Target, a coiled-coil protein from Entamoeba histolytica: MQTPENPEITELKNQLEQLKVQKNELVQKKEEIEKQKSSTYLKSLLQQQNKQINQNCSELISKLMSNEITFDEFSTKFIELKTNSHLNIMLMGK

Starting antibody Fv, numbered sequentially along each chain: VH: QVQLQQSGAELVRPGASVTLSCKASGYDLSKNVAHWVKQTPVHGLEWIGTIVPVLGVTAYNQKFKGKAILTAGKSSSTAYMELRSLTSEDSAVYYCTGPIGFETYWGQGTLVTVSA VL: DVVMTQTPLSLPVSLGDQASISCRSSQSILDSNGNSTLHWYLQKPGQSPNLLIYKVSNRASGVPDRFSGSGSGTDFTLKISRVEAEDLGVYFCSQLYNESETFGGGTKLEIK

Structure prediction before any mutation:
């Protein structure tokens, strides 16, 4: 059984539809922000790792300049550190 | 055998610059460290700075920052030191030195005389 | 900065005497492996310094066994058991600390 809709009910339905649209827009914004935080977090971890790698490289250079390690010892460890740092830079570029 | 051969004596005027060289033979300087040392009767032996030739990285005694510049040749087993804005206080014998393993070798020294 | 203090400044001896030279650092000179980075050089008249002893007690190649080094902490000693004419000259101690090298003031070994 169908009756003509009350004008007040029609207005409430319009308001509800506008709220549903707003809700969907906010949900989409929330999902995009969560994606960005995840990518930003990974980049932050790689940056922190490279900061530690740079400190370790500086320590190796200091030990070499202080005659504490030989050049062969230095070069082996230094190449490993620089390889890992370069890999992290490449991963951050995605 | 292992040698550090330094460039010959220099007689220079105040305000000039001079570049000293240190050539390694019997080993590869690109696989080593080079140190520079100044000797005077008044101050004895003073470390000037250090270079890692393969990287071009340097460390300096604060006293010699702006006075000395350390470089290394890309295709030669040679380290260089430029001394800038020479004064009579720069008159000294300058040595290059470096390790092979844990033993340190010294060049013969280069006399620099700054004559007013 | 690490200060290296040598004593005596002059050491007159007769040939065949035992000689002893002291070097004191103003602070610890240990590397990351616990080794003291203390070295000894001899500069003969008209020559550049030459390494005698590295890391406190290790004789460099070709150095006679009459030269010995000892010490720990901040106090180090070079001994010559029987001084020969070729041992005359100025003795220096040195150390490396945090990329910085410092030298003692020298000890002149001379005939009295």
């Amino acid at each position: 059984m169908q009756t003509p809709e009350n004008p007040e009910i029609t207005e409430l339905k319009n308001q509800l539809e506008q709220l549903k649209v707003q809700k969907n827009e906010l949900v989409q914004k929330k999902e995009e922000i969560e994606k960005q935080k995840s990518s930003t977090y990974l980049k932050s971890l790689l940056q922190q790792q490279n900061k530690q790698i740079n400190q370790n490289c500086s320590e190796l250079i200091s030990k070499l300049m202080s005659n504490e390690i030989t050049f062969d010892e230095f070069s082996t460890k230094f190449i490993e550190l620089k390889t890992n740092s370069h890999l992290n830079i490449m991963l951050m570029g995605k | 055998q292992v040698q550090l051969q330094q460039s010959g004596a220099e007689l220079v005027r105040p305000g000039a610059s001079v570049t000293l060289s240190c050539k390694a033979s019997g080993y590869d300087l690109s696989k080593n460290v080079a140190h520079w040392v100044k000797q005077t009767p008044v101050h004895g032996l003073e470390w000037i700075g250090t270079i890692v030739p393969v990287l071009g990285v340097t460390a300096y005694n604060q006293k010699f920052k702006g006075k000395a510049i350390l470089t290394a040749g890309k295709s030669s087993s040679t380290a260089y030191m430029e001394l800038r804005s020479l004064t009579s206080e720069d008159s000294a014998v300058y040595y290059c030195t470096g390790p092979i393993g844990f033993e340190t070798y010294w060049g013969q020294g280069t006399l620099v005389t700054v004559s007013a | 900065d690490v200060v290296m203090t040598q004593t005596p400044l002059s050491l007159p001896v007769s040939l065949g005497d035992q000689a002893s030279i002291s070097c004191r650092s103003s602070q610890s000179i240990l590397d990351s492996n616990g080794n003291s980075t203390l070295h000894w050089y001899l500069q003969k008249p008209g020559q550049s310094p030459n390494l005698l002893i590295y890391k406190v007690s290790n004789r460099a190649s070709g150095v006679p066994d009459r030269f010995s080094g000892s010490g720990s902490g901040t106090d180090f000693t070079l001994k010559i058991s029987r001084v020969e004419a070729e041992d005359l000259g100025v003795y220096f101690c040195s150390q490396l600390y945090n990329e910085s090298e410092t030298f003692g003031g020298g000890t002149k070994l001379e005939i009295k």

All structures and outcomes below were predicted computationally, and none has been tested by experiment.

## Design 1

The replacements were heavy-chain Leu55 to Phe and Phe102 to His, and light-chain Glu99 to Tyr. Predicted affinity was lower than for the starting sequence, the initial parent. Leu55 had packed against target Ile61, Phe74 and Phe78, Phe102 against Thr70, and Glu99 against Ser62 and Met65. The variant could not be placed reliably, leaving the cause unresolved.

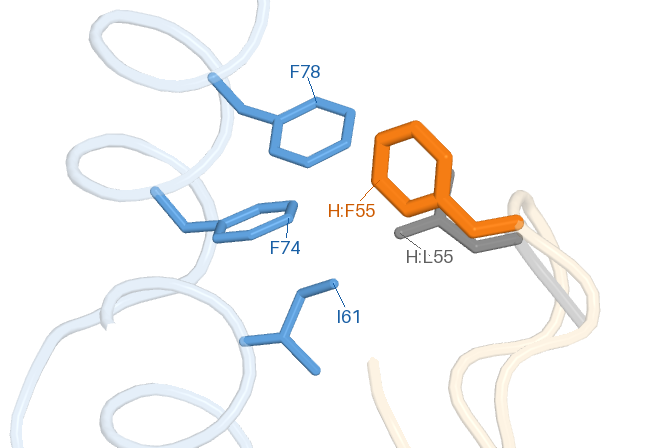
Heavy-chain Leu55 to Phe, overlaid on the parent pose near target Ile61, Phe74 and Phe78, with the old side chain gray, the new one orange and target residues blue. In every panel, a dashed line is a polar contact in that particular model; the text counts only contacts that most of the models share.

## Design 2

Heavy-chain Ser30 and Lys31 were both changed to Met, and light-chain Leu96 to Thr. Predicted affinity decreased sharply. Lys31 had rested on target Phe71, and Leu96 on Ser66 and Asn67. The shorter Thr may have lost that reach, but no dependable pose was obtained.

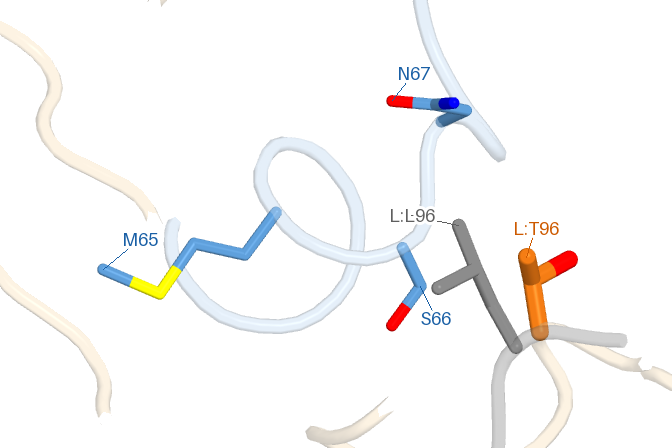
Light-chain Leu96 to Thr, overlaid on the parent pose near target Met65, Ser66 and Asn67.

## Design 3

With heavy-chain Val54 to Thr, Leu55 to Ile and Gly101 to Phe, predicted affinity was much lower. Thr put a hydroxyl where Val54 had met target Phe71, and Phe added bulk where Gly101 had grazed Thr70. Either might have been unfavorable, although the binding mode was uncertain.

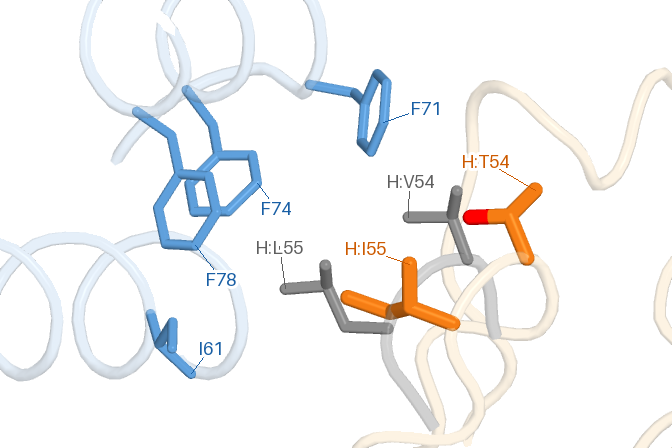
Heavy-chain Leu55 to Ile and Val54 to Thr, overlaid on the parent pose near target Ile61, Phe71, Phe74 and Phe78.

## Design 4

Heavy-chain Asn32 to Tyr was combined with light-chain Leu96 to Asn and Glu99 to Gly. Predicted affinity decreased. Both light-chain replacements shrank CDR-L3 side chains that had covered target Ser62, Met65, Ser66 and Asn67. Lost packing was plausible, but the pose was too uncertain to show it.

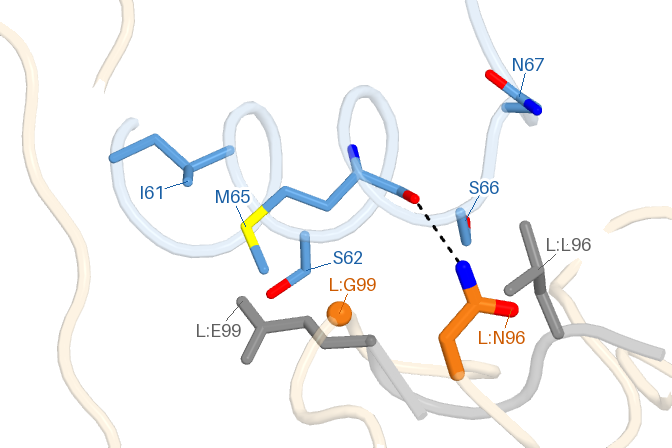
Light-chain Leu96 to Asn and Glu99 to Gly, with target Ile61, Ser62, Met65, Ser66 and Asn67.

## Design 5

Replacing heavy-chain Val52 with Ala, and both heavy-chain Ala59 and light-chain Ser32 with Gly, gave much lower predicted affinity. Val52 and Ala59 had packed on target Met65, Val52 also on Leu64, and Ser32 had hydrogen-bonded to Glu68. Trimming them probably removed useful contacts, though no reliable complex emerged.

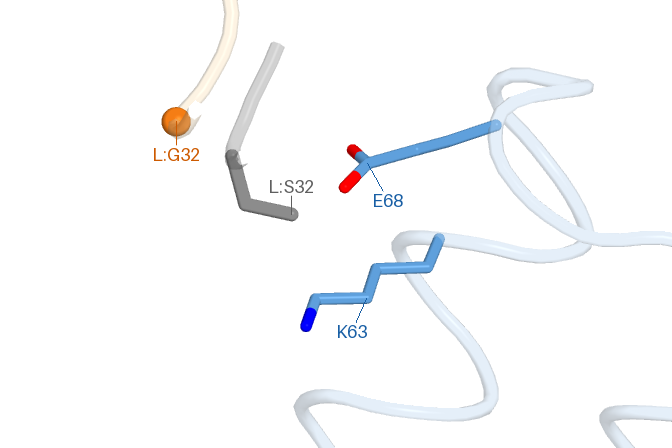
Light-chain Ser32 to Gly, overlaid on the parent pose near target Lys63 and Glu68.

## Design 6

Heavy-chain Phe102 and Thr104 were both changed to Tyr, and light-chain Leu96 to Gln. Predicted affinity increased greatly, and this became the parent sequence. In CDR-H3, Tyr102 kept the contact with target Thr70, extended to Asn67 and Ile69, and hydrogen-bonded to Glu73. Tyr104 packed on Asn67, which Thr had only brushed. Gln96 gave up Asn67 but made a backbone hydrogen bond with Ser66. Fuller coverage of this target loop probably helped, though no replacement was tested alone.

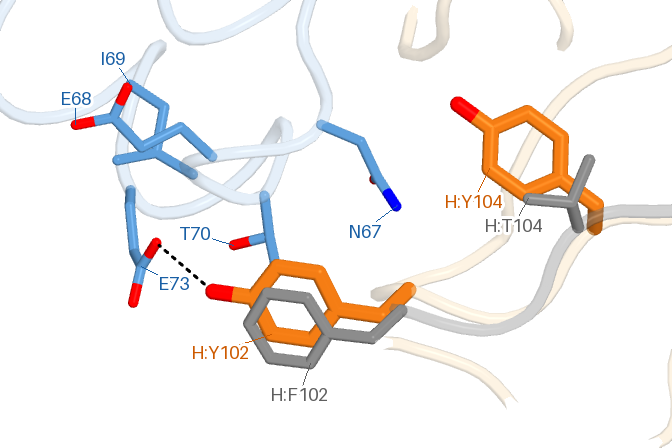
Heavy-chain Phe102 to Tyr and Thr104 to Tyr, with target Asn67, Glu68, Ile69, Thr70 and Glu73.

## Design 7

The light chain received Asp31 to Asn, Thr37 to Ser and Asn98 to Lys. Predicted affinity was higher, and all were carried into the parent sequence. In CDR-L1, Asn31 still packed on target Glu68, without the like-charge pairing of Asp. Ser37 traded packing on Asn67 for a hydrogen bond to the Ser66 backbone, while Lys98 stayed peripheral. Heavy-chain Tyr102 gained a backbone hydrogen bond with Asn67. These gains apparently outweighed lost hydrogen bonds to target Ser62 and Glu73, and that between light-chain Gln96 and Ser66.

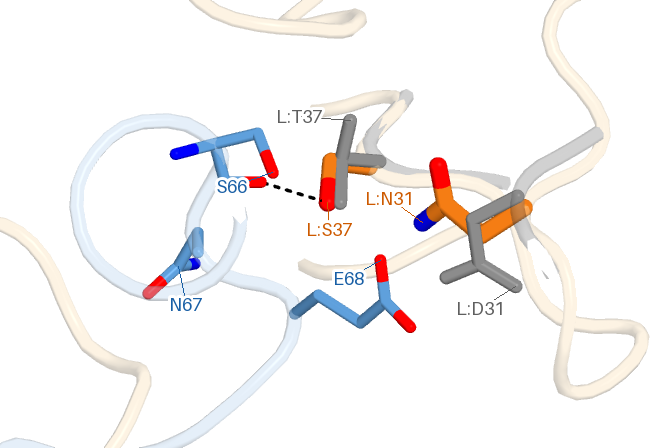
Light-chain Thr37 to Ser and Asp31 to Asn near target Ser66, Asn67 and Glu68, with the earlier binder overlaid on the new pose.

## Design 8

Heavy-chain Asp28 to Tyr and Gly101 to Leu accompanied light-chain Asn31 to Glu. Predicted affinity decreased steeply. Glu31 returned a negative charge beside target Glu68, a likely source of repulsion. Tyr28 and Leu101 added little contact, and heavy-chain Tyr102 lost its hold on Ile69 and its hydrogen bond with Asn67.

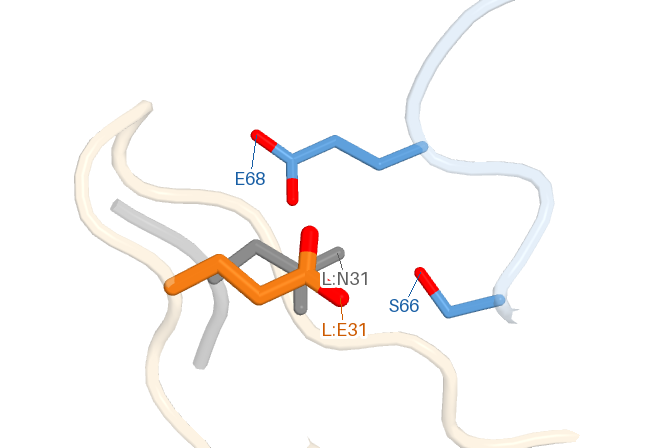
Light-chain Asn31 to Glu, with target Ser66 and Glu68.

## Design 9

For heavy-chain Asp28 to Asn, Thr50 to Asn and Val57 to Tyr, predicted affinity was far lower. Position 28 remained off the interface. In CDR-H2, Asn50 still met target Met65, and Tyr57 reached it as well as Ile61, but heavy-chain Val52 lost it. Crowding or added polarity around this methionine may have been responsible.

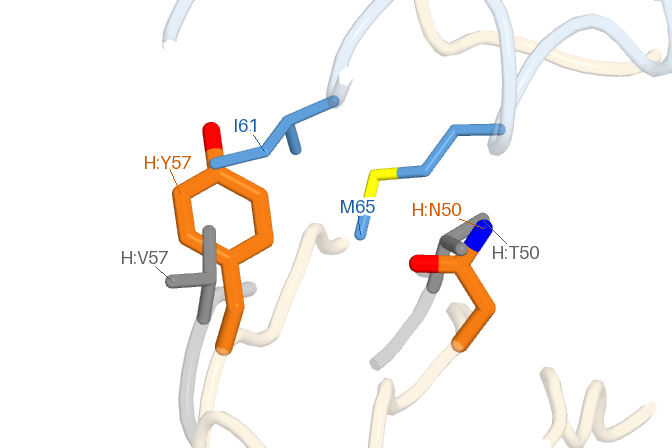
Heavy-chain Val57 to Tyr and Thr50 to Asn, with target Ile61 and Met65.

## Design 10

The replacements were heavy-chain Val57 to Thr and Tyr102 to Phe, and light-chain Glu99 to Arg. Predicted affinity increased, making this the parent sequence. Glu99 had only packed on target Ser62 and Met65. The longer Arg, a versatile hydrogen-bond donor, also reached Ile61 and bonded to Ser62 and to the side chain and backbone of Ser58. Phe102 kept the loop contacts and added Glu68, suggesting the hydroxyl was dispensable. Thr57 loosened from Ile61, and light-chain Ser32 and Lys55 lost hydrogen bonds to the target loop. Arg99 was the likeliest contributor, but was not isolated.

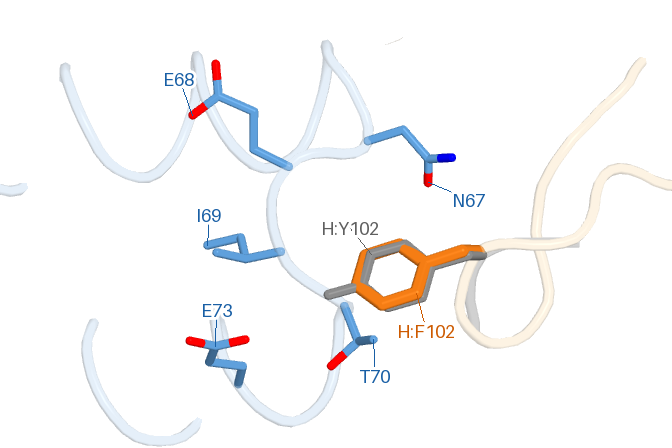
Heavy-chain Tyr102 to Phe, with target Asn67, Glu68, Ile69, Thr70 and Glu73.

## Design 11

Heavy-chain Leu55 to Ile, with light-chain Asn33 to Pro and Lys55 to Leu, left predicted affinity essentially unchanged, and the parent was kept. Ile55 held target Ile61 and Phe78 but lost Phe74, apparently at little cost. The replaced light-chain residues had only skimmed the target loop.

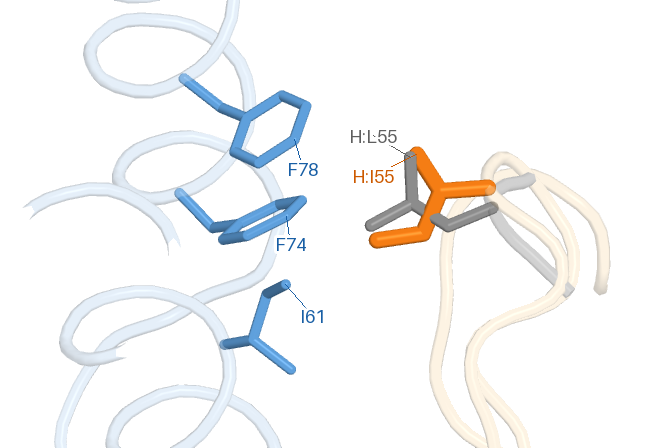
Heavy-chain Leu55 to Ile, with target Ile61, Phe74 and Phe78.

## Design 12

Heavy-chain Lys31 was changed to Phe, Leu55 to Val and Phe102 to Gln. Predicted affinity was lower. Phe31 lost target Phe71, and Val55 lost Phe74. Gln102 made only glancing contact with the Asn67–Thr70 loop and lacked the backbone hydrogen bond, suggesting that a broad ring suited this surface better than a flexible amide.

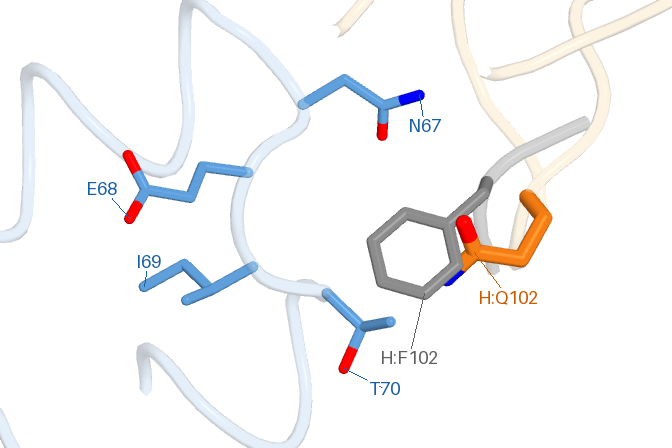
Heavy-chain Phe102 to Gln, with target Asn67, Glu68, Ile69 and Thr70.

## Design 13

Heavy-chain Tyr104 to Ile was paired with the light-chain reversions Asn31 to Asp and Ser37 to Thr. Predicted affinity decreased. Ile104 largely withdrew from target Asn67, Asp31 again placed like charge beside Glu68, and Thr37 lacked the hydrogen bond to the Ser66 backbone. The result agreed with Design 7 without separating these effects.

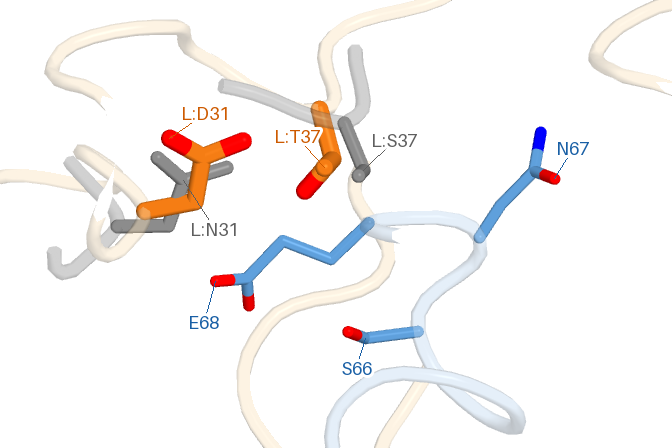
Light-chain Ser37 to Thr and Asn31 to Asp, with target Ser66, Asn67 and Glu68.

## Design 14

Heavy-chain Leu55 to His, Ala59 to Thr and Tyr104 to Arg produced a large decrease in predicted affinity. His55 brought a polar ring to target Ile61 and Phe78 and missed Phe74, while Arg104 lost Asn67. Thr59 still touched Met65, but heavy-chain Val52 no longer did, which, as in Design 9, suggested crowding.

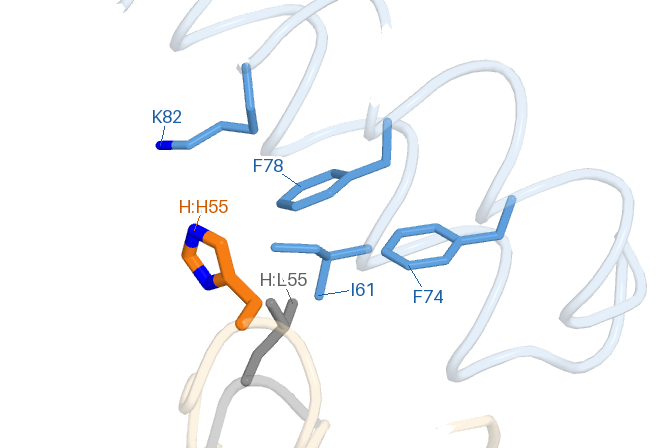
Heavy-chain Leu55 to His, with target Ile61, Phe74, Phe78 and Lys82.

## Design 15

After heavy-chain Ser30 to Gly, Val33 to Leu and Tyr104 to Phe, predicted affinity was about the same, so the parent stood. Position 30 remained marginal, Leu33 preserved packing on target Leu64, and Phe104 preserved it on Asn67. The ring at 104 thus seemed to matter more than its hydroxyl.

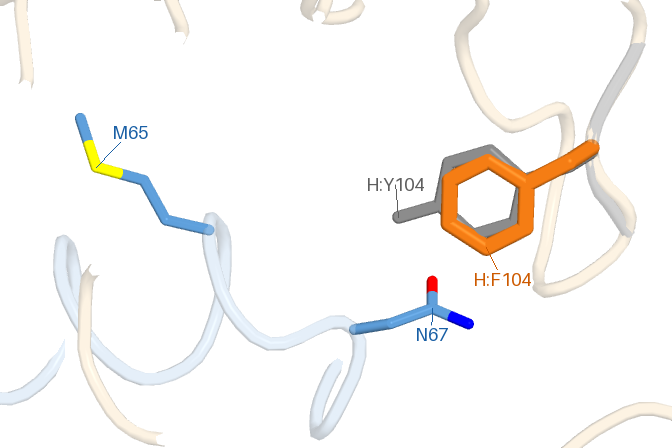
Heavy-chain Tyr104 to Phe, with target Met65 and Asn67.

## Design 16

Heavy-chain Lys31 to Met and Thr58 to Ile were combined with light-chain Arg99 to Tyr. Predicted affinity was lower. Met31 retained target Phe71, and Ile58 lost only a faint contact with Met65. Tyr99 packed on Ser62 and Met65 but gave up Ile61 and the hydrogen bonds to Ser58 and Ser62. New backbone hydrogen bonds with Ser66 apparently did not compensate.

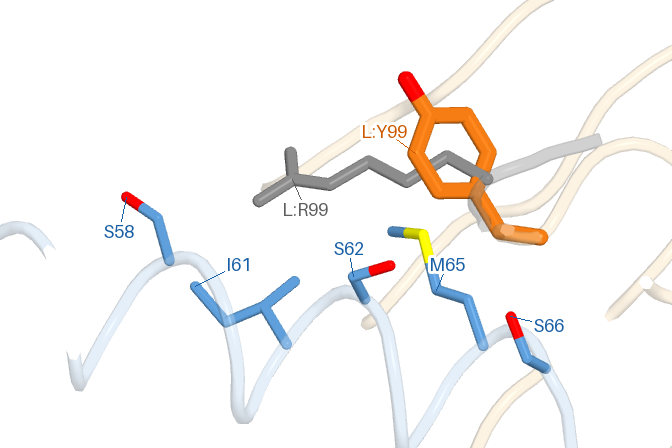
Light-chain Arg99 to Tyr, with target Ser58, Ile61, Ser62, Met65 and Ser66.

## Final sequence and target preferences

Design 10 was the best overall, with a confidently modelled interface and much higher predicted affinity than the start. It carried heavy-chain Val57 to Thr and Thr104 to Tyr, and light-chain Asp31 to Asn, Thr37 to Ser, Leu96 to Gln, Asn98 to Lys and Glu99 to Arg.

Final sequence: VH: QVQLQQSGAELVRPGASVTLSCKASGYDLSKNVAHWVKQTPVHGLEWIGTIVPVLGTTAYNQKFKGKAILTAGKSSSTAYMELRSLTSEDSAVYYCTGPIGFEYYWGQGTLVTVSA VL: DVVMTQTPLSLPVSLGDQASISCRSSQSILNSNGNSSLHWYLQKPGQSPNLLIYKVSNRASGVPDRFSGSGSGTDFTLKISRVEAEDLGVYFCSQQYKRSETFGGGTKLEIK

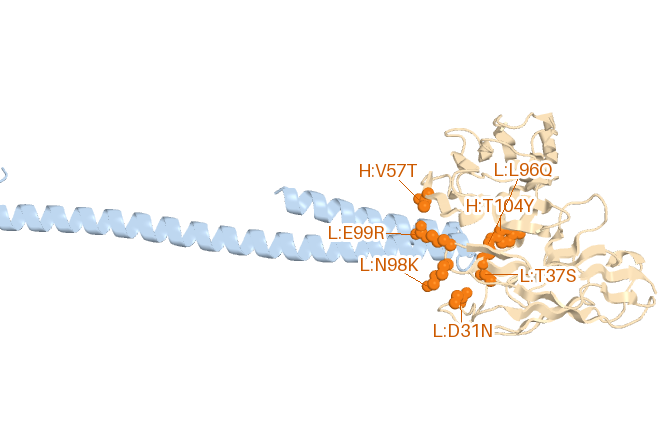
The final complex, with the target pale blue, the binder pale orange and side chains differing from the start as orange spheres.

Because replacements were always grouped, individual preferences remained inferences. On the target's hydrophobic helical surface, the predictions favored mostly aliphatic heavy-chain contacts: Leu or Ile at 55 against Ile61 and Phe78, Val or Leu at 33 against Leu64, Lys31 and Val54 against Phe71, and compact Thr50, Val52 and Ala59 around Met65.

At the target's Ser66–Thr70 segment, they favored Phe or Tyr at heavy-chain 102 and 104, neutral Asn at light-chain 31, Ser at light-chain 37 to bond with the Ser66 backbone, and Gln at light-chain 96. Arg at light-chain 99 suited target Ser58 and Ser62.

The predictions disfavored an acidic residue at light-chain 31 beside target Glu68, loss of either CDR-H3 ring, bulk at heavy-chain 101, and enlarging or trimming the side chains around target Met65.